Reshaping a nanobody against a CBS domain protein

The target is a CBS domain-containing protein from the Asgard group of archaea, and the sequence may cover only one domain of it.

Target sequence: MDKHKELLVRDIMNSDVEVLPMNATVQQAANEMREKEIGSLIIVDPNDSEKPIGIITERDMNNRVVAENKIPNKVLCKEVMSSPVASISPMVKLINAMHQMATQHIKRLIVIEQHKMVGIISQSDILQIAPYLIEVLQDMANIVKESYQTEFTAGYCQLCENWSDILVEVDGLYICPDCKEKQPSLEPSEY

Starting nanobody, numbered sequentially rather than by an antibody scheme: QVQLVESGGGSVQAGGSLRLSCAASGSTDNIQIMGWFRQAPGKEREGVAALDVYDGDTYYADSVKGRFTVSLDNAKNTVYLQMNSLKPEDTALYYCAASNFGWIDFLASDNANYWGQGTQVTVSA

Structure prediction before any mutation:
Amino acid sequence: MDKHKELLVRDIMNSDVEVLPMNATVQQAANEMREKEIGSLIIVDPNDSEKPIGIITERDMNNRVVAENKIPNKVLCKEVMSSPVASISPMVKLINAMHQMATQHIKRLIVIEQHKMVGIISQSDILQIAPYLIEVLQDMANIVKESYQTEFTAGYCQLCENWSDILVEVDGLYICPDCKEKQPSLEPSEY
Amino acid sequence: QVQLVESGGGSVQAGGSLRLSCAASGSTDNIQIMGWFRQAPGKEREGVAALDVYDGDTYYADSVKGRFTVSLDNAKNTVYLQMNSLKPEDTALYYCAASNFGWIDFLASDNANYWGQGTQVTVSA
Repeated sequence: MDKHKELLVRDIMNSDVEVLPMNATVQQAANEMREKEIGSLIIVDPNDSEKPIGIITERDMNNRVVAENKIPNKVLCKEVMSSPVASISPMVKLINAMHQMATQHIKRLIVIEQHKMVGIISQSDILQIAPYLIEVLQDMANIVKESYQTEFTAGYCQLCENWSDILVEVDGLYICPDCKEKQPSLEPSEY
Repeated sequence: QVQLVESGGGSVQAGGSLRLSCAASGSTDNIQIMGWFRQAPGKEREGVAALDVYDGDTYYADSVKGRFTVSLDNAKNTVYLQMNSLKPEDTALYYCAASNFGWIDFLASDNANYWGQGTQVTVSA
């Protein structure tokens, strides 16, 4: 498709980047994340709030503070942050950014233009628009009737909660093959 | 896949100049930053200069500021390193590097996705 629906990073990025200096405590980071309802913060030079040094996430705090039984107000962000931080231009095509984030397992990129941090983009930002794009493509292609023939769903079984690469629908539940074998009456739903 | 080919290395006397070239070919559309690294015998590879492909911003190691200039020719997908006022300590194998991301402190790390084979620069006293 060569239509002019080409989105750029700047079209989706969050321009309100939340920062803390590297000498802030993990407790301060956790409070900021809770107050702002965000899962990550950019860690900056104490003398220059536009100079990113690292990123700290809820996962970093869980893995490097809580799991190690450390006291959050005695641990500094610089001790647990991830560094170096990957960046991207606001002019990059969104689809290219998505591919690169997926292949390199990067969930967040800071957006830099002319030495300045101008935003942040995350996989969740991109995913918020994905259903809309799929609906538009489906309307254009009119392919609804063909989509239900051969699909398998991967995920956690709703009975045993183990991961399965193949889930089948039985009586409105998505269950793994092992749990399907334990059911007295089994017929997968056609969808 | 991107391939990088350096040229322009050679020998000069101290105070002289050289211009290195690095031509990029292949799937170059996703390159964010291109730059130069160098490695002297017995030392670790270090960043020299880099250029952001999208806005033209340049970055330099402190040891080369004012003497080296990085530039880009978009039509030829070629980045250049103009090296002036060369010193014996600039002697090294110079590598072209490119990245799909503009890593913070790109010159201080080995986060480049693509590397050239290197071109030798020798500066005699």

The site on the target includes a strand and its flanking loops from Pro84 to Val92, a helix face bearing Asn96, Gln100 and Gln104, the stretch from Ile106 to His115, and nearby Pro52. All structures and binding effects here come from prediction, with no laboratory test behind them. Each round alters the best design so far, called the reference, and is judged against it.

Are Asn30 to Ser, Gln32 to Ala, Tyr54 to Phe and Trp103 to Phe together expected to raise affinity? In the nanobody's CDR1, Asn30 hydrogen-bonds to target Asn96, and Gln32 meets target Ile88 and Ser89. Tyr54 in CDR2 rests on target Ser89, Met91 and Val92, and Trp103 in CDR3 on target Val85 and Ala86. No, a large decrease is expected, and no reliable pose emerges. All four side chains shrink, which may thin the interface too much, but none can be singled out.

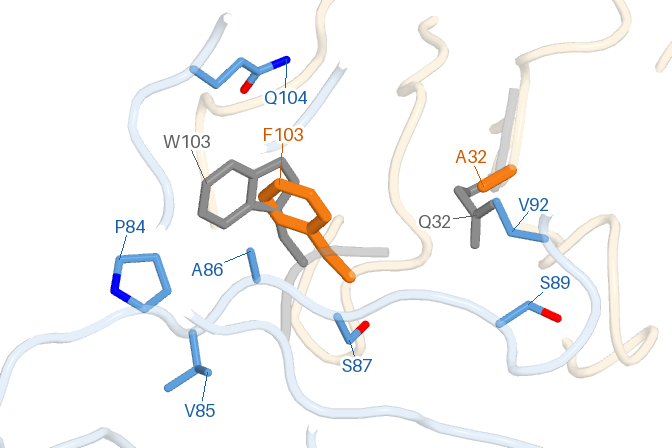
Trp103 to Phe and Gln32 to Ala, overlaid on the earlier pose near target Val85, Ala86 and Ser89, with old side chains gray, new ones orange and target residues blue. Each close-up shows one of several predicted models, with close polar atoms joined by dashes; only those that persist from model to model count as bonds in the text.

Does predicted binding go down after Tyr54 to Phe, Thr58 to Asn, Asn100 to Thr and Gly102 to Ala? Tyr54 covers its patch around target Met91, Thr58 grazes target His115, Asn100 touches target Gln100, and Gly102 hydrogen-bonds through its backbone to target Ser87. Yes, it falls steeply, again without a dependable pose. Both rounds so far remove the Tyr54 hydroxyl, which makes it a suspect, though neither isolates it.

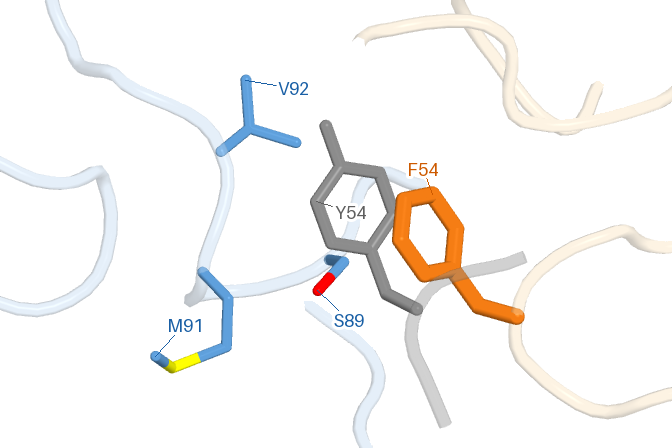
Tyr54 to Phe beside target Ser89, Met91 and Val92.

Is Asp57 to Tyr a predicted help, a hindrance or neither? This CDR2 aspartate lies against target Gln114 and His115 and hydrogen-bonds to their backbone. A help, and the variant becomes the reference. Tyr57 gives up those bonds but lies against both residues, while binder Asp55 gains a backbone bond to target Gln114. Binder Ile104 loses its hold on target Val85, and binder Asn30 shifts its packing from target Asn96 to Gln100. The broad ring and the added bond may outweigh the losses.

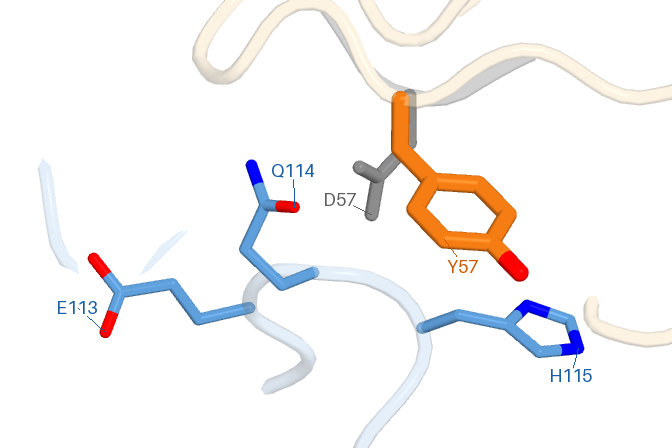
Asp57 to Tyr beside target Glu113, Gln114 and His115.

Should Ile104 to Pro increase predicted affinity? The CDR3 isoleucine sits against target Pro52 and Ile112. No, little change is expected, and the reference stays. Proline keeps Pro52 and exchanges Ile112 for Val85, apparently trading one nonpolar contact for another.

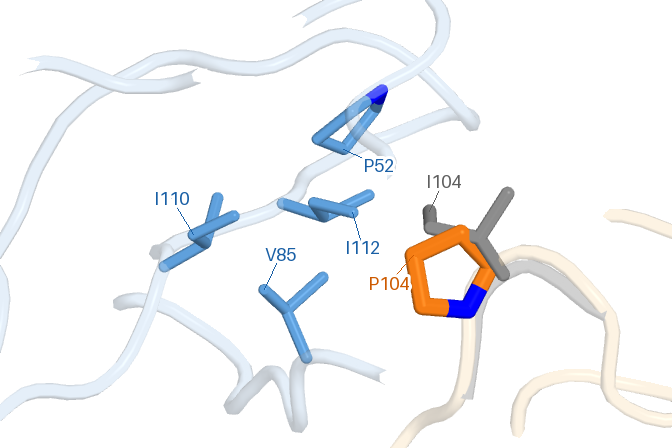
Ile104 to Pro among target Pro52, Val85, Ile110 and Ile112.

After Tyr57 to His, does modelled binding drop? The tyrosine spans target Gln114 and His115. Yes, sharply. The smaller ring reaches only His115, and binder Asp55 loses its backbone bond to target Gln114. A looser hold on this loop may contribute, though such modest contact changes do not fully explain so large a fall.

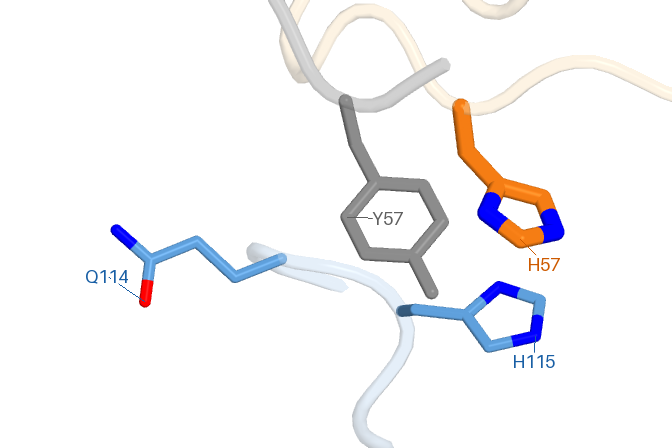
Tyr57 to His beside target Gln114 and His115.

What is the computed verdict on Asn100 to His? In the reference, this CDR3 asparagine only brushes Gln100 and Gln104 on the target's helix. Neither help nor hindrance, so it is set aside. Histidine settles against target Gln100, and the binder gains contacts with target Ile88, Ser89 and Asn96 while losing one with Ile112. These shifts seem to cancel.

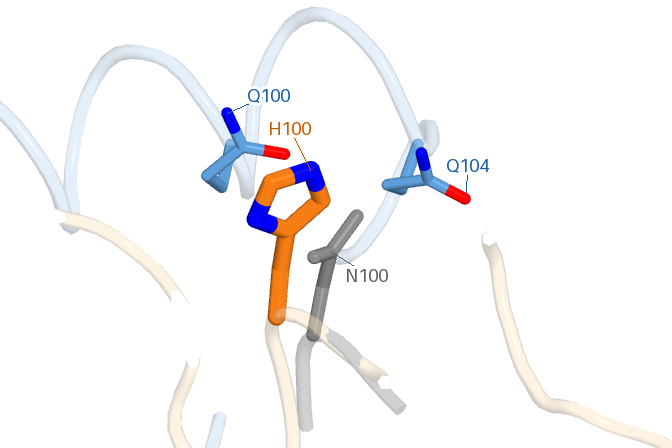
Asn100 to His near target Gln100 and Gln104.

Is Ile104 to Glu expected to strengthen binding? The isoleucine's partners are still target Pro52 and Ile112. No, a decrease is expected. Glutamate only skims target Lys51 and Pro52, with no salt bridge to the lysine. A charged group is probably a poor substitute on this largely nonpolar patch.

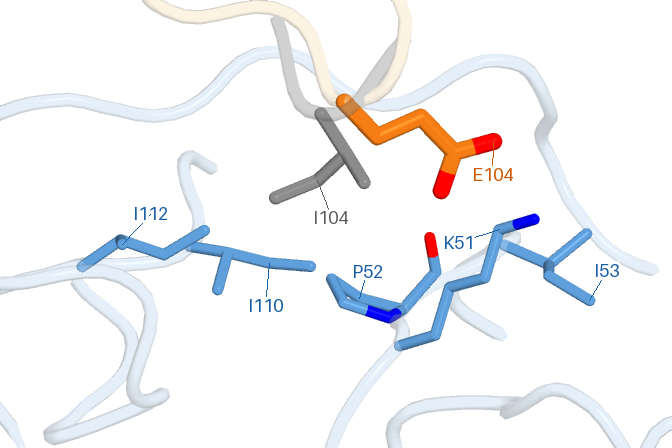
Ile104 to Glu near target Lys51, Pro52 and Ile112.

Does predicted binding weaken with Gln32 to Tyr, Tyr54 to Thr, Tyr59 to Arg and Asn100 to Thr? Gln32 touches target Ile88 and bonds to the Ser89 backbone, Tyr54 covers target Ser89, Met91 and Val92, Tyr59 leans on target His115, and Asn100 brushes the target's helix. Yes, greatly, and the binder finds no convincing placement. Losing the ring at 54 is a plausible cause, but three other replacements cloud the matter.

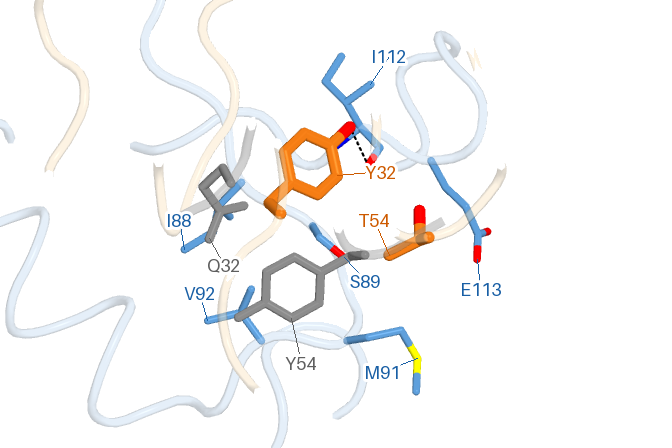
Gln32 to Tyr and Tyr54 to Thr near target Ile88, Ser89, Met91 and Val92.

Would Tyr54 to Arg alone help or hinder predicted binding? The ring lies across target Ser89, Met91 and Val92. It is a severe hindrance, leaving no trustworthy pose. This time the effect belongs to one position. Methionine and valine offer a greasy surface that likely suits tyrosine far better than a flexible, charged chain.

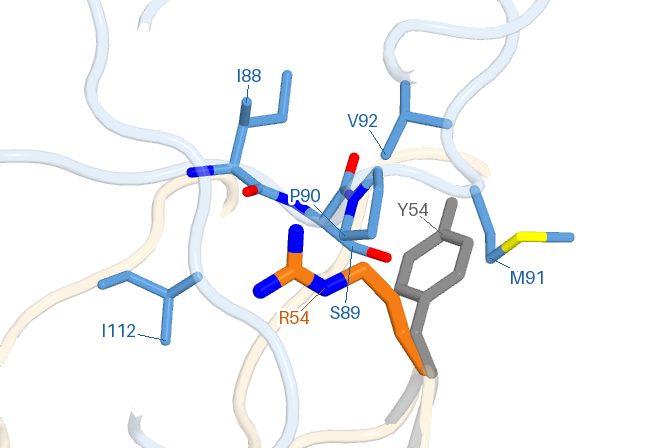
Tyr54 to Arg, overlaid on the earlier pose near target Ser89, Met91 and Val92.

Is higher affinity expected from Asn100 to Tyr? The asparagine makes only glancing contact with target Gln100 and Gln104. No, about the same is expected. Tyrosine rests on target Gln100 and brings the same shifts elsewhere as histidine. The position seems to have room for a ring without gaining much from one.

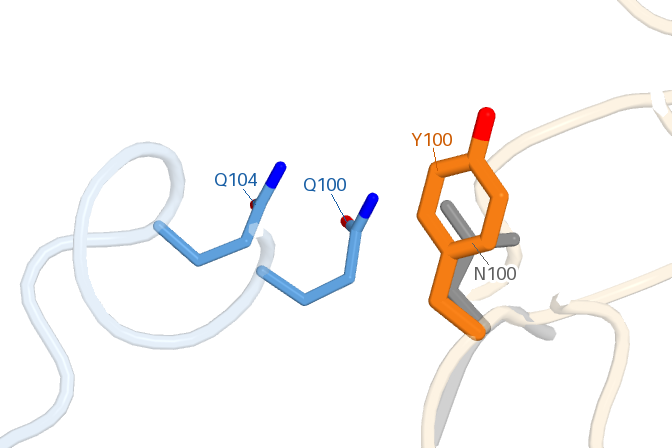
Asn100 to Tyr near target Gln100 and Gln104.

Does computed binding decline after Tyr59 to Phe? This CDR2 tyrosine leans on target His115. No, it stays level, and the reference is unchanged. Phenylalanine has no lasting contact with the target, which suggests that the tyrosine's contact contributes little.

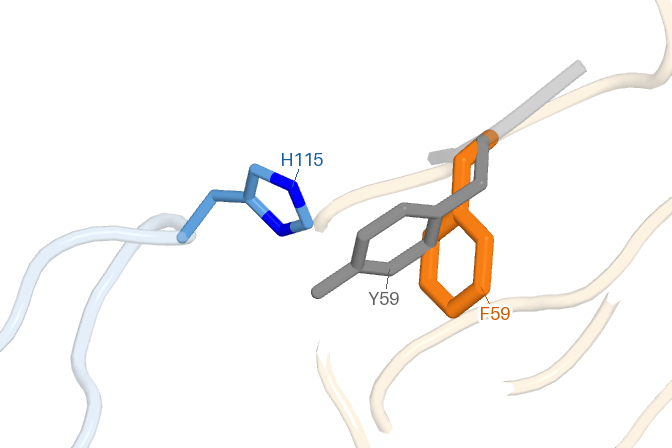
Tyr59 to Phe near target His115.

Is Gly102 to Tyr a predicted help or hindrance? The glycine's backbone makes two hydrogen bonds with Ser87 in the target's strand. A hindrance. Both bonds survive, so the contacts offer no clear explanation. Glycine may let CDR3 approach the strand in a shape that a bulky side chain strains.

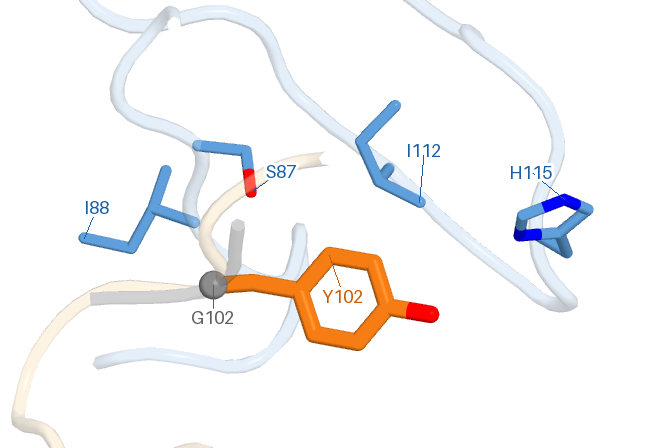
Gly102 to Tyr near target Ser87, Ile88, Ile112 and His115.

Should Tyr59 to Pro raise modelled affinity? The tyrosine's one partner is target His115. No, a large decrease is expected. Proline makes no lasting target contact, and binder Tyr57 slips off target Gln114. Since phenylalanine loses His115 harmlessly, the likelier cause is proline, with its rigid backbone and missing amide hydrogen, distorting CDR2.

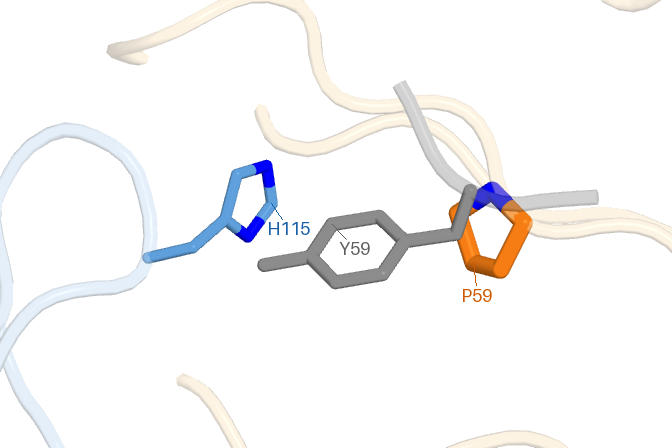
Tyr59 to Pro near target His115.

Does predicted binding go down with Tyr59 to Ile? Again the contact at stake is with target His115. No, it holds level, and tyrosine stays. Isoleucine just grazes His115, binder Phe101 loses target Ala86 and Ile106, and binder Asn30 loses target Gln100. Position 59 seems to need a suitable backbone more than a ring.

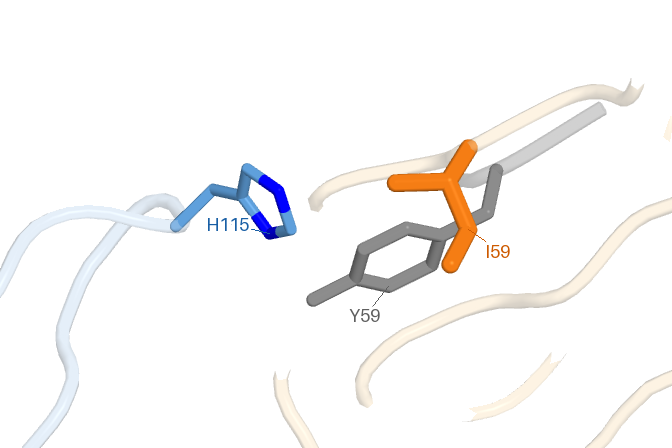
Tyr59 to Ile near target His115.

What is the computed verdict on Phe101 to Leu? This CDR3 ring sits between the target's strand and helix, touching Ala86, Gln100, Gln104, Ile106 and Leu109. A help, and the variant is the new reference. Leucine keeps only target Gln100, Gln104 and Leu109, while binder Ile104 gains target Ile110 and binder Asn30 packs on target Asn96 in place of Gln100. A smaller, more pliable hydrophobic side chain may let the loop seat better, despite touching less.

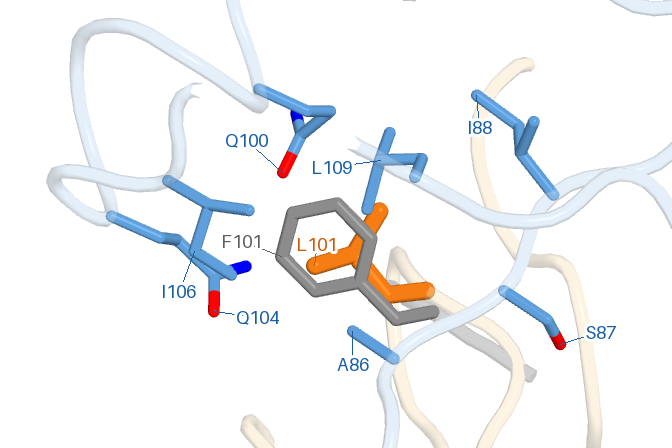
Phe101 to Leu among target Ala86, Gln100, Gln104, Ile106 and Leu109.

Are Gln32 to Asn, Tyr57 to Ser, Asn100 to His and Ile104 to Thr expected to increase affinity? Gln32 meets target Ile88 and the Ser89 backbone, Tyr57 spans target Gln114 and His115, and Asn100 touches target Gln100. Ile104 contacts target Pro52, Ile110 and Ile112 and pairs backbones with Val85. Yes, an increase is expected, and all four pass into the reference.

Asn32 only skims the target, Ser57 keeps just His115, and His100 stays on target Gln100. Thr104 rests on target Pro52 and Val85, keeps the backbone pairing and adds a side-chain hydrogen bond to the Val85 backbone. Binder Thr58 now bonds to target His115 as binder Tyr59 stops doing so, Leu101 swaps target Gln104 for Ile88, and Asp105 reaches target Pro84. A firmer hold along the strand could explain the gain, but no single replacement can take the credit. Position 57 evidently needs no ring in this setting.

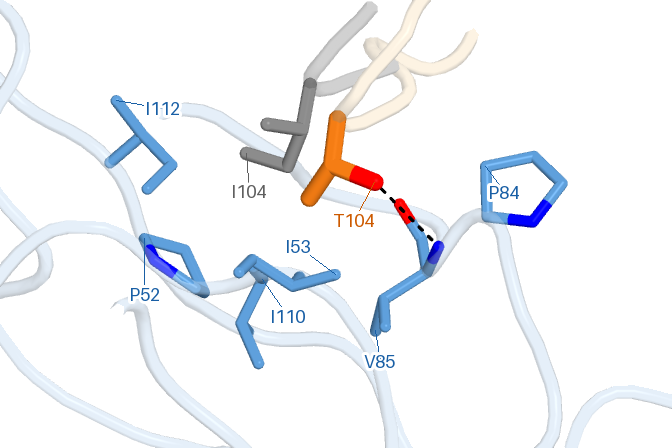
Ile104 to Thr near target Pro52, Pro84 and Val85.

Does predicted binding fall after Asn30 to Leu, Asp55 to Ser, Gly102 to Trp and Asp105 to Val? Asn30 hydrogen-bonds to target Asn96, Asp55 to target Gln114 and Gly102 to target Ser87, while Asp105 touches target Pro84. Yes, by a wide margin, with no reliable pose. Leucine cannot make the side-chain bond at 30, and bulk at 102 is already suspect, but the causes cannot be separated.

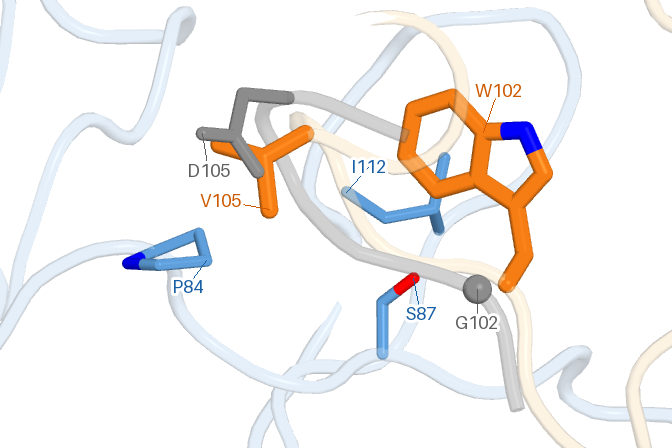
Gly102 to Trp and Asp105 to Val, overlaid on the earlier pose near target Pro84, Ser87 and Ile112.

Is Tyr54 to Arg a predicted help or hindrance in the updated reference? The tyrosine still covers target Ser89, Met91 and Val92. A strong hindrance, once more without a credible pose. The gains elsewhere apparently cannot make up for a charge on this patch.

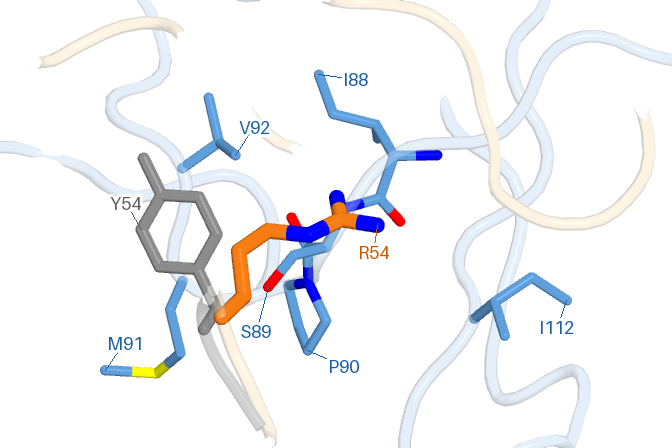
Tyr54 to Arg, overlaid on the earlier pose beside target Ser89, Met91 and Val92.

Which design comes out best overall? It is the one from round sixteen, which differs from the start by Gln32 to Asn, Asp57 to Ser, Asn100 to His, Phe101 to Leu and Ile104 to Thr. It is predicted to bind far better than the starting nanobody, with a confidently modelled interface.

Final sequence: QVQLVESGGGSVQAGGSLRLSCAASGSTDNINIMGWFRQAPGKEREGVAALDVYDGSTYYADSVKGRFTVSLDNAKNTVYLQMNSLKPEDTALYYCAASHLGWTDFLASDNANYWGQGTQVTVSA

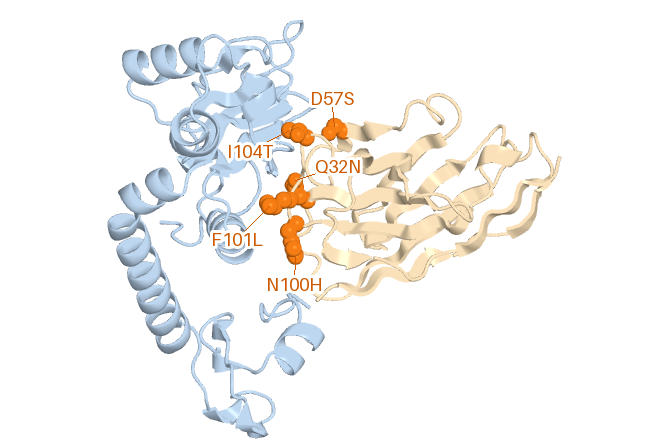
The whole final complex, with the target pale blue, the binder pale orange and the side chains that differ from the start as orange spheres.

What does this target want from a binder? The predictions favor tyrosine at binder position 54, lying over target Ser89, Met91 and Val92, since every variant without it fares far worse. They favor a CDR3 that follows the target's strand: Leu101 rather than phenylalanine toward Ile88 and Leu109, Gly102 bonded to Ser87, and an uncharged residue at 104 beside Pro52, with threonine also bonding to Val85. Binder Trp103 covers target Pro84 to Ala86 and Ile106, while Asn30 and Asp55 hydrogen-bond to target Asn96 and Gln114, though none of these three is varied alone.

Binder positions 59 and 100 appear more forgiving, and 57 depends on its setting, with tyrosine favored as a single replacement and serine accepted in combination. The predictions argue against arginine at 54, histidine at 57, proline at 59, bulk at 102 and glutamate at 104.